User: The target is a HEPN domain-containing protein.

Target sequence: MRPLRNFEEFIKEGIVKKQRADPSRAASLIEEAEKRKAFLKKIHDKIGVNNENANYFVEAAYDVFMELIRAKLFMSGFNISGLSAHEAEISYLRKLDFSESEVRFANDLRYFRNGIKYYGKGLDAEFANKALDFLDVTYPKLKKILKINPKKIE

Starting binder sequence: MTEEERDEKMQKLMVKMFKKGVEKFPKDEQEVLLPFIDVLFGKYSDEEILNFMVEEAKKNYSEKQLKFFIEQAAIMLEISEEEVEERLK

Backbone model:
Amino acid sequence: MRPLRNFEEFIKEGIVKKQRADPSRAASLIEEAEKRKAFLKKIHDKIGVNNENANYFVEAAYDVFMELIRAKLFMSGFNISGLSAHEAEISYLRKLDFSESEVRFANDLRYFRNGIKYYGKGLDAEFANKALDFLDVTYPKLKKILKINPKKIE
Amino acid sequence: MTEEERDEKMQKLMVKMFKKGVEKFPKDEQEVLLPFIDVLFGKYSDEEILNFMVEEAKKNYSEKQLKFFIEQAAIMLEISEEEVEERLK
Repeated sequence: MRPLRNFEEFIKEGIVKKQRADPSRAASLIEEAEKRKAFLKKIHDKIGVNNENANYFVEAAYDVFMELIRAKLFMSGFNISGLSAHEAEISYLRKLDFSESEVRFANDLRYFRNGIKYYGKGLDAEFANKALDFLDVTYPKLKKILKINPKKIE
Repeated sequence: MTEEERDEKMQKLMVKMFKKGVEKFPKDEQEVLLPFIDVLFGKYSDEEILNFMVEEAKKNYSEKQLKFFIEQAAIMLEISEEEVEERLK
């Protein structure tokens, strides 16, 4: 697989463009991410992870994670569109002091999430648990970056 | 294990899973998906992948296969179906 490019490369290519910050849209994305994460926790607590539902948990974990990244992009005044837009979104993690292992795993999730319909039951509970653990570790970090009050989340 | 060895192992797993999943599709849809495997996990940029797949689609795909291609390319490359359709013109 090709190496993940740096965020600056996407700026030079016009995939990432500077725009007026949109804190209102960022706030909406944060609220949606909070709701999705709370629902994900309820489903996980009620039915657990198994090989039959692994795909759902991988997709949900990735979607929640990326929603907060997009919120930060809107707060920071970046517009990202076109081919490779989601690669550019993942590369932005390096600007947020994520480790290279965290950036690499987020990029793996992007590939697996996009291919999920072709894998059938190829993803298993072990990988889904890794995706959920990744979300649990990174979500508080993202909330601090976005200055979300942690005590408002149950 | 080195980072390169881990990446190669992960890439081989993704290709194997994709090929196995594609076998479950109708044959006319497999014709659309199999060339994606050859380029999707290689060293090509998303632009190079889309250009290759569009050129293949222009040569050989039926109307049904073109509709399926548009849907799958949009998913795999994370762009709108409208962007894929524009490239087919």

All structures and binding changes here are computed predictions, not laboratory measurements.

Tell me whether mutating the binder's glutamate 3 to isoleucine, methionine 10 to tryptophan and aspartate 46 to tyrosine affects binding.

Advisor: It seems to: predicted binding weakens, so the starting design remains the incumbent. Glu3 and Asp46 form salt bridges with the target's Arg104 and Arg2, and Met10 rests against its Phe112. The candidate cannot be placed reliably; lost charge pairing or added bulk could be responsible.

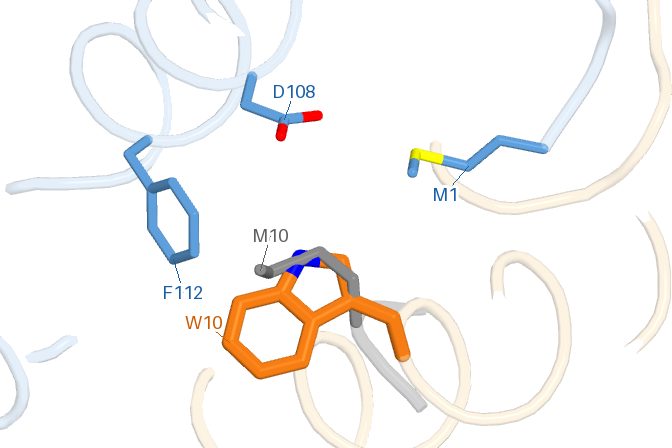
Methionine 10 to tryptophan, overlaid on the earlier pose near target Met1, Asp108 and Phe112, with the old side chain gray, the new orange and target residues blue. These views use one predicted model apiece and draw its polar contacts as dashes; a bond that most other predictions lack is treated as absent in the text.

User: Is the phenylalanine 18 to histidine variant worse at binding the target than the incumbent?

Advisor: Yes, it is predicted to be worse, and its pose is uncertain. Phe18 lies against the target's Tyr118 and Tyr119. Histidine's smaller, more polar ring probably suits that aromatic patch poorly.

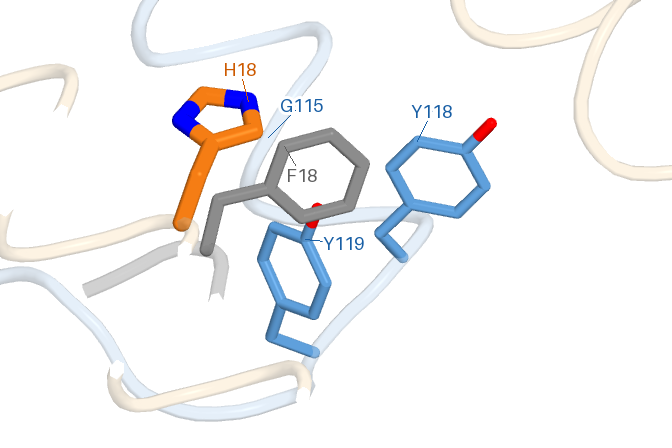
Phenylalanine 18 to histidine, near target Gly115, Tyr118 and Tyr119.

User: Do glutamine 11 to leucine, glutamate 78 to valine and isoleucine 79 to leucine make this a better binder?

Advisor: No, a worse one in the prediction, with no dependable pose. Gln11 hydrogen-bonds to the target's Met1 backbone, Glu78 bonds with its Arg110 and Asn114, and Ile79 touches its Leu83. Hydrocarbon side chains cannot make those polar bonds, though no single mutation can be blamed.

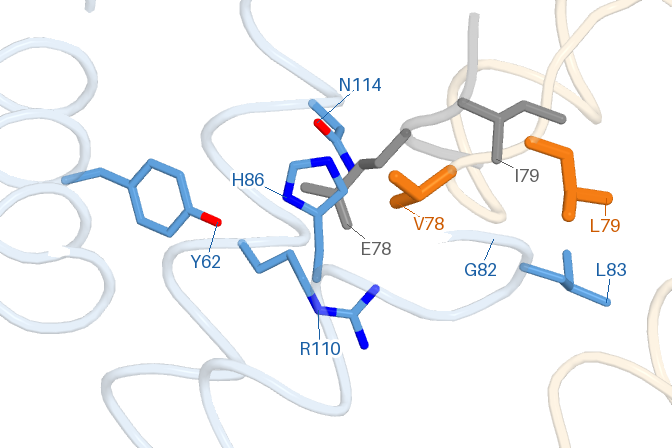
Glutamate 78 to valine and isoleucine 79 to leucine, near target Leu83, His86, Arg110 and Asn114.

User: Is the glutamate 78 to histidine variant worse at binding than the incumbent?

Advisor: Yes, worse as modelled, again without a reliable pose. Histidine lacks the charge that pairs this loop residue with the target's Arg110, and its ring may fit awkwardly beside the target's His86 and Asn114.

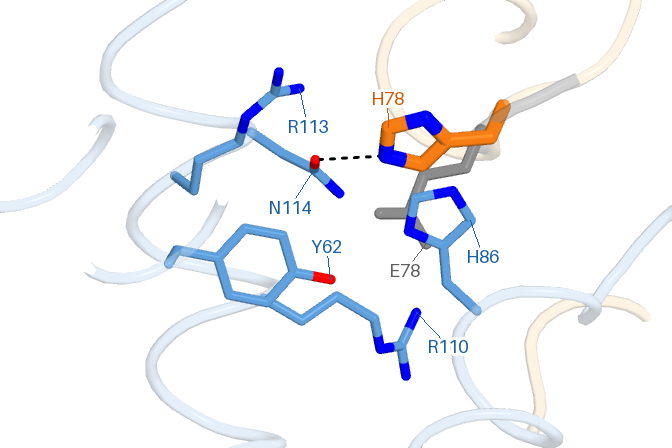
Glutamate 78 to histidine, near target His86, Arg110, Arg113 and Asn114.

User: Is the variant with methionine 17 to isoleucine, phenylalanine 25 to glutamine and glutamate 47 to tyrosine an improvement over the incumbent?

Advisor: Yes, a large predicted improvement, and it becomes the incumbent. The binder shifts: residue 17, in the first helix, leaves the target's Phe112 and Tyr119 for its Phe127, keeping its Gly122 and Leu123. Gln25 and Tyr47 retain their predecessors' contacts with the target's Tyr118 and Leu83. Better hydrophobic packing is plausible, but the credit is shared.

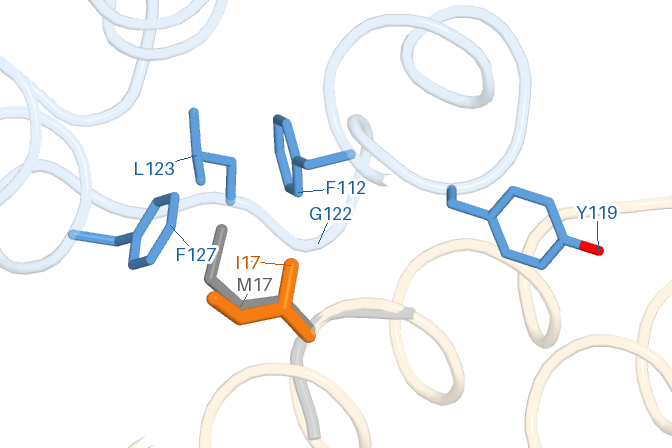
Methionine 17 to isoleucine, with the old binder overlaid on the new pose, near target Phe112, Leu123 and Phe127.

User: Tell me whether aspartate 7 to asparagine, phenylalanine 41 to tyrosine and aspartate 46 to threonine affect binding.

Advisor: They seem to: predicted binding weakens. Asn7 and Tyr41 gain hydrogen bonds to the target's Arg104 and Tyr119. But as the pose moves, residue 41 leaves the target's Asp108 and Tyr111, and residue 46 trades a salt bridge with its Arg110 for a hydrogen bond to its Arg2. The new bonds apparently fail to compensate.

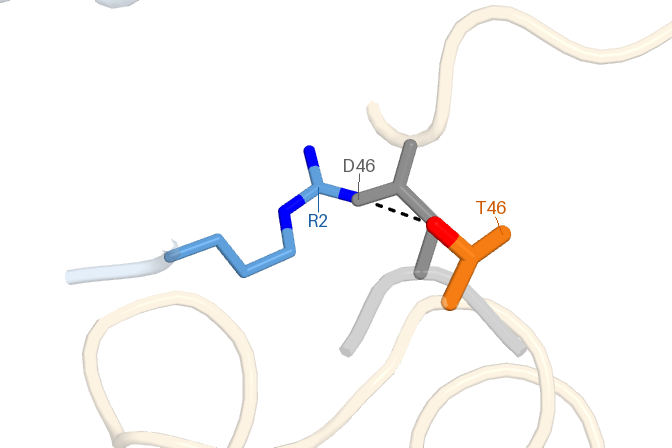
Aspartate 46 to threonine, with the old binder overlaid on the new pose, near target Arg2.

User: Is the arginine 6 to tyrosine variant worse at binding the target than the incumbent?

Advisor: No, it is predicted to be better and is carried forward. Arg6, in the first helix, has no lasting target contact, and Tyr6 only grazes the target's Ser101, which hardly explains the gain. Removing a positive charge near the target's Arg104 might help.

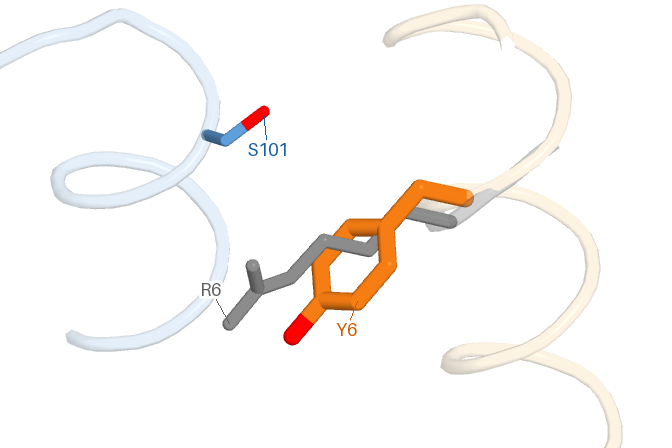
Arginine 6 to tyrosine, near target Ser101.

User: Do aspartate 7 to tryptophan, phenylalanine 41 to tyrosine and phenylalanine 68 to leucine make this a better binder?

Advisor: No, a far worse one in the prediction. Trp7 lies against the target's Ser101 and Phe105 but forfeits aspartate's salt bridge with its Arg104. Residue 41 again leaves the target's Asp108 and Tyr111, along with its Phe112, while residue 68 stays on its Tyr118. Losing both charge pairing and aromatic packing probably hurts.

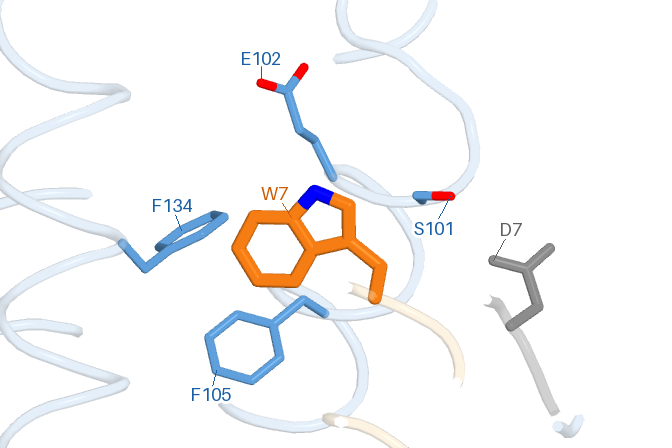
Aspartate 7 to tryptophan, with the old binder overlaid on the new pose, near target Ser101 and Phe105.

User: Is the variant with glutamine 11 to arginine, glutamate 55 to asparagine and glutamate 78 to serine worse at binding than the incumbent?

Advisor: Yes, far worse as modelled. Positions 11 and 55 have no persistent target contact before or after. The shorter Ser78 still touches the target's His86 but loses its Asn114 and the salt bridge to its Arg110, which may contribute.

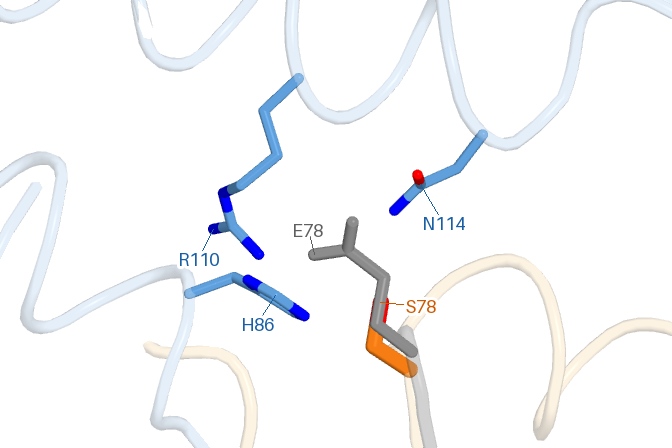
Glutamate 78 to serine, near target His86, Arg110 and Asn114.

User: Is the variant with glutamine 11 to arginine, phenylalanine 52 to tyrosine and glutamate 78 to serine an improvement over the incumbent?

Advisor: No, it's a predicted step backward. Positions 11 and 52 stay clear of the target. Ser78 again loses the salt bridge, though here it hydrogen-bonds to the target's Asn114, perhaps softening the loss. Arg11 accompanies serine both times, so their effects cannot be separated.

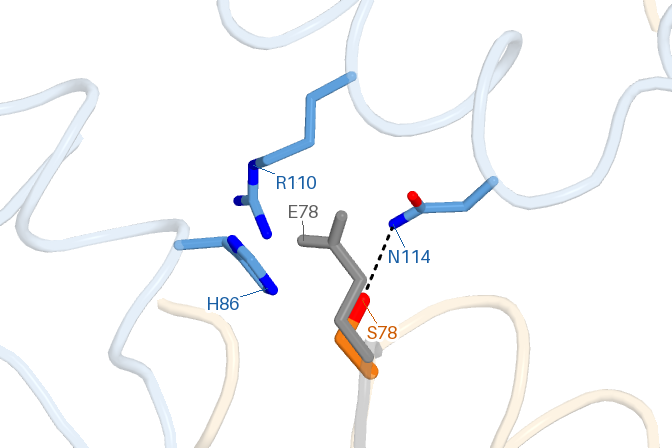
Glutamate 78 to serine, beside target His86, Arg110 and Asn114.

User: Tell me whether glutamine 72 to lysine affects how the binder binds the target.

Advisor: It seems to: predicted binding weakens sharply. Both side chains, in the fourth helix, rest on the target's Tyr118, but the binder's Lys24, Gln25 and Leu33 lose contacts with the target's Lys121, Tyr118 and Tyr119, respectively. The added charge may unsettle this lysine-flanked patch in the current pose.

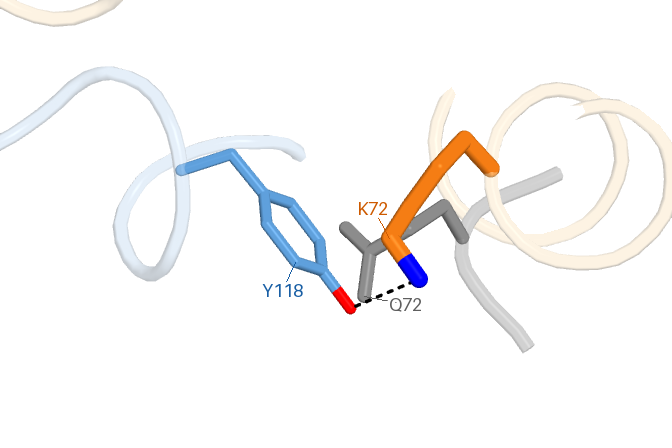
Glutamine 72 to lysine, near target Tyr118.

User: Is the variant with glutamine 72 to lysine and glutamate 78 to serine worse at binding the target than the incumbent?

Advisor: No, it is predicted to be better, and both mutations are kept. Lys72 stays on the target's Tyr118, while Ser78 exchanges the Arg110 salt bridge for hydrogen bonds to the target's His86 and Arg113. The binder resettles, bringing Tyr6 to the target's Asp108 and Phe18 onto its Gly115 and Ile116. Since lysine alone hurts, the small serine may permit a pose that accommodates it.

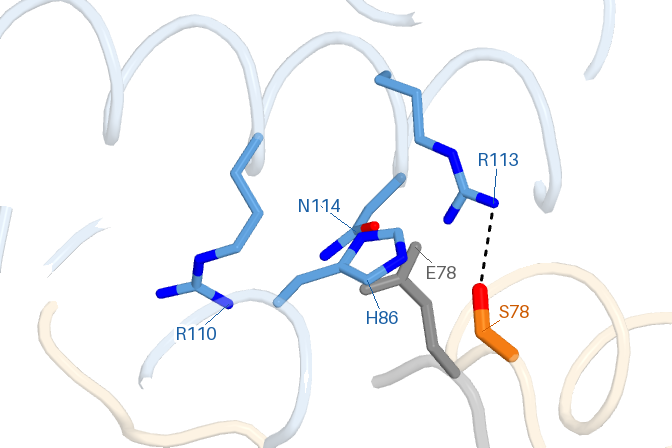
Glutamate 78 to serine, near target His86, Arg110, Arg113 and Asn114.

User: Do aspartate 7 to glutamate, leucine 33 to phenylalanine and tyrosine 47 to glutamate make this a better binder?

Advisor: No, a much worse one in the prediction. The pose shifts, and Glu7 loses the salt bridge to the target's Arg104 despite keeping its charge. Leu33's close fit against the target's Tyr118 and Tyr119 dwindles to a brush with Tyr119, and Glu47 scarcely reaches the target's Leu83. Any of these losses could matter.

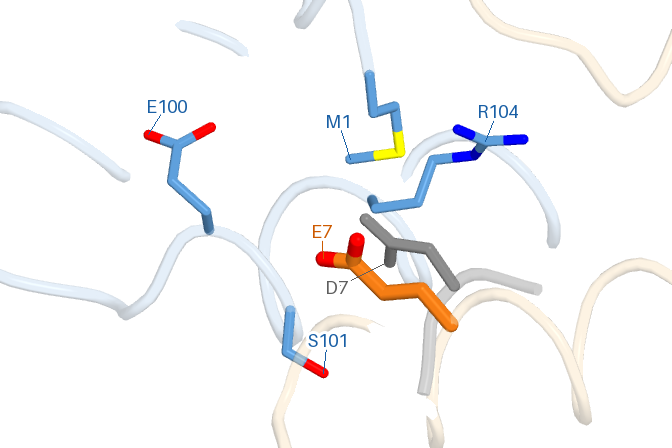
Aspartate 7 to glutamate, with the old binder overlaid on the new pose, near target Met1, Ser101 and Arg104.

User: Is the phenylalanine 36 to leucine variant worse at binding than the incumbent?

Advisor: Yes, far worse as modelled, with no trustworthy pose. Phe36, in the second helix, lies against the target's Tyr118. Leucine is also hydrophobic, so the ring's size and flat shape probably matter.

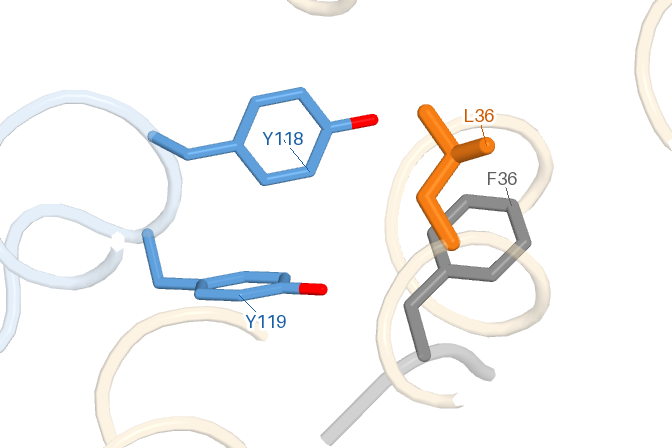
Phenylalanine 36 to leucine, near target Tyr118 and Tyr119.

User: Is the lysine 43 to glutamate variant an improvement over the incumbent?

Advisor: No, it's predicted to be on par, and Lys43 stays. This loop residue touches the target's Met1, while glutamate just skims its Met1 and Arg2. Tolerating a charge reversal suggests that charge matters little here.

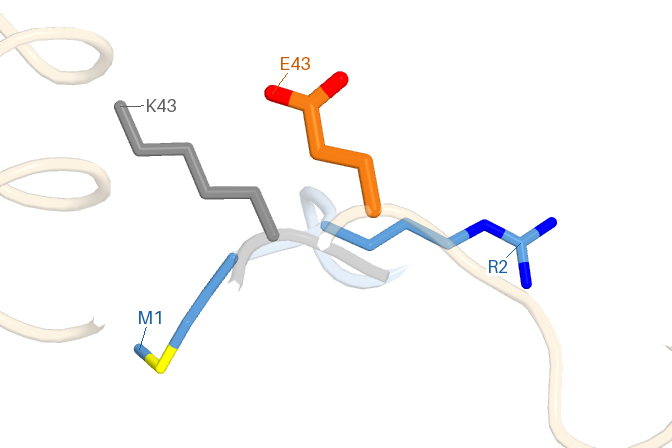
Lysine 43 to glutamate, near target Met1 and Arg2.

User: Tell me whether glutamate 55 to asparagine, serine 62 to asparagine and phenylalanine 69 to isoleucine affect binding.

Advisor: They seem to: predicted binding improves, and all are carried forward. Positions 55 and 62 make no sustained target contact, and residue 69 only brushes the target's Tyr118 either way. Ser78 even loses its bond to the target's Arg113, so the contacts don't explain the gain.

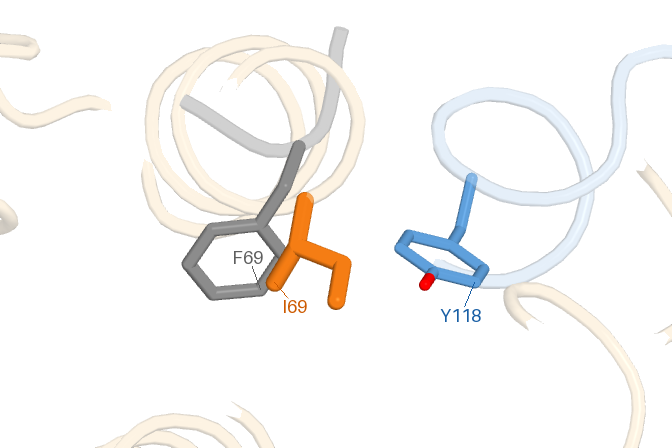
Phenylalanine 69 to isoleucine, near target Tyr118.

User: Is the arginine 87 to valine variant worse at binding the target than the incumbent?

Advisor: Yes, it is predicted to be far worse and cannot be positioned with confidence. Arg87's faint contact with the target's Leu83 doesn't account for that. Valine is a poor helix former and might disturb the binder's last helix.

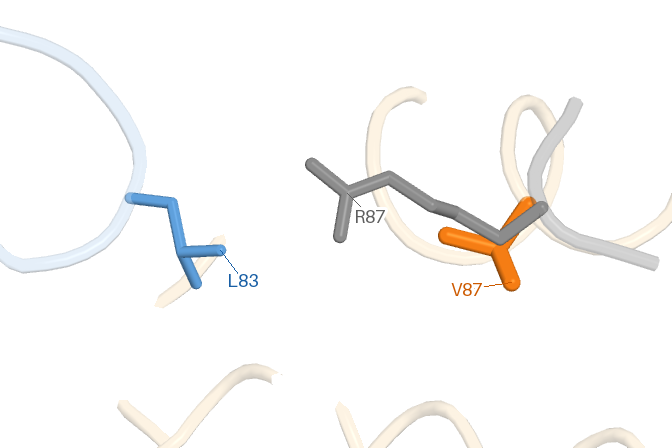
Arginine 87 to valine, overlaid on the earlier pose near target Leu83.

User: Which design is best overall, and what does this target want?

Advisor: The best is the candidate that adds Asn55, Asn62 and Ile69 to the earlier Tyr6, Ile17, Gln25, Tyr47, Lys72 and Ser78. It has a confidently modelled interface and is predicted to bind far better than the start.

Final sequence: MTEEEYDEKMQKLMVKIFKKGVEKQPKDEQEVLLPFIDVLFGKYSDYEILNFMVNEAKKNYNEKQLKFIIEKAAIMLSISEEEVEERLK

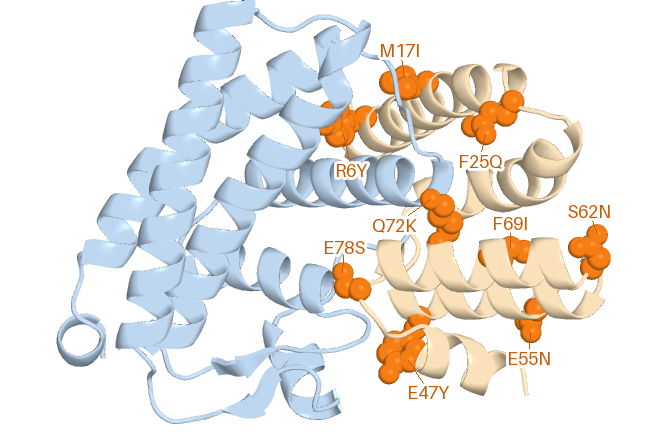
The final complex, with the target pale blue, the binder pale orange and side chains that differ from the start as orange spheres.

The predictions favor hydrophobic cover for the target's Tyr111, Phe112, Tyr118 and Tyr119, supplied by the binder's Met14, Ile17, Phe18, Leu33, Phe36, Leu40 and Phe41. The clearest case is for phenylalanine at binder positions 18 and 36. The target's Leu83 forms another patch, covered by the binder's Tyr47, Leu50, Leu77 and Ile79.

Around these patches, the favored design pairs acids with the target's arginines: binder Glu3 and Asp7 with Arg104, Asp46 with Arg110, and Glu48 with Arg2. It also uses Tyr6 to hydrogen-bond to the target's Asp108.

In the binder, the predictions argue against histidine at 18 or 78, leucine at 36 and valine at 87. Candidates replacing Asp7, Phe41 or Asp46 also fare worse, though always with other mutations present. Lys72 and Ser78 are favored as a pair, so avoid introducing either without the other.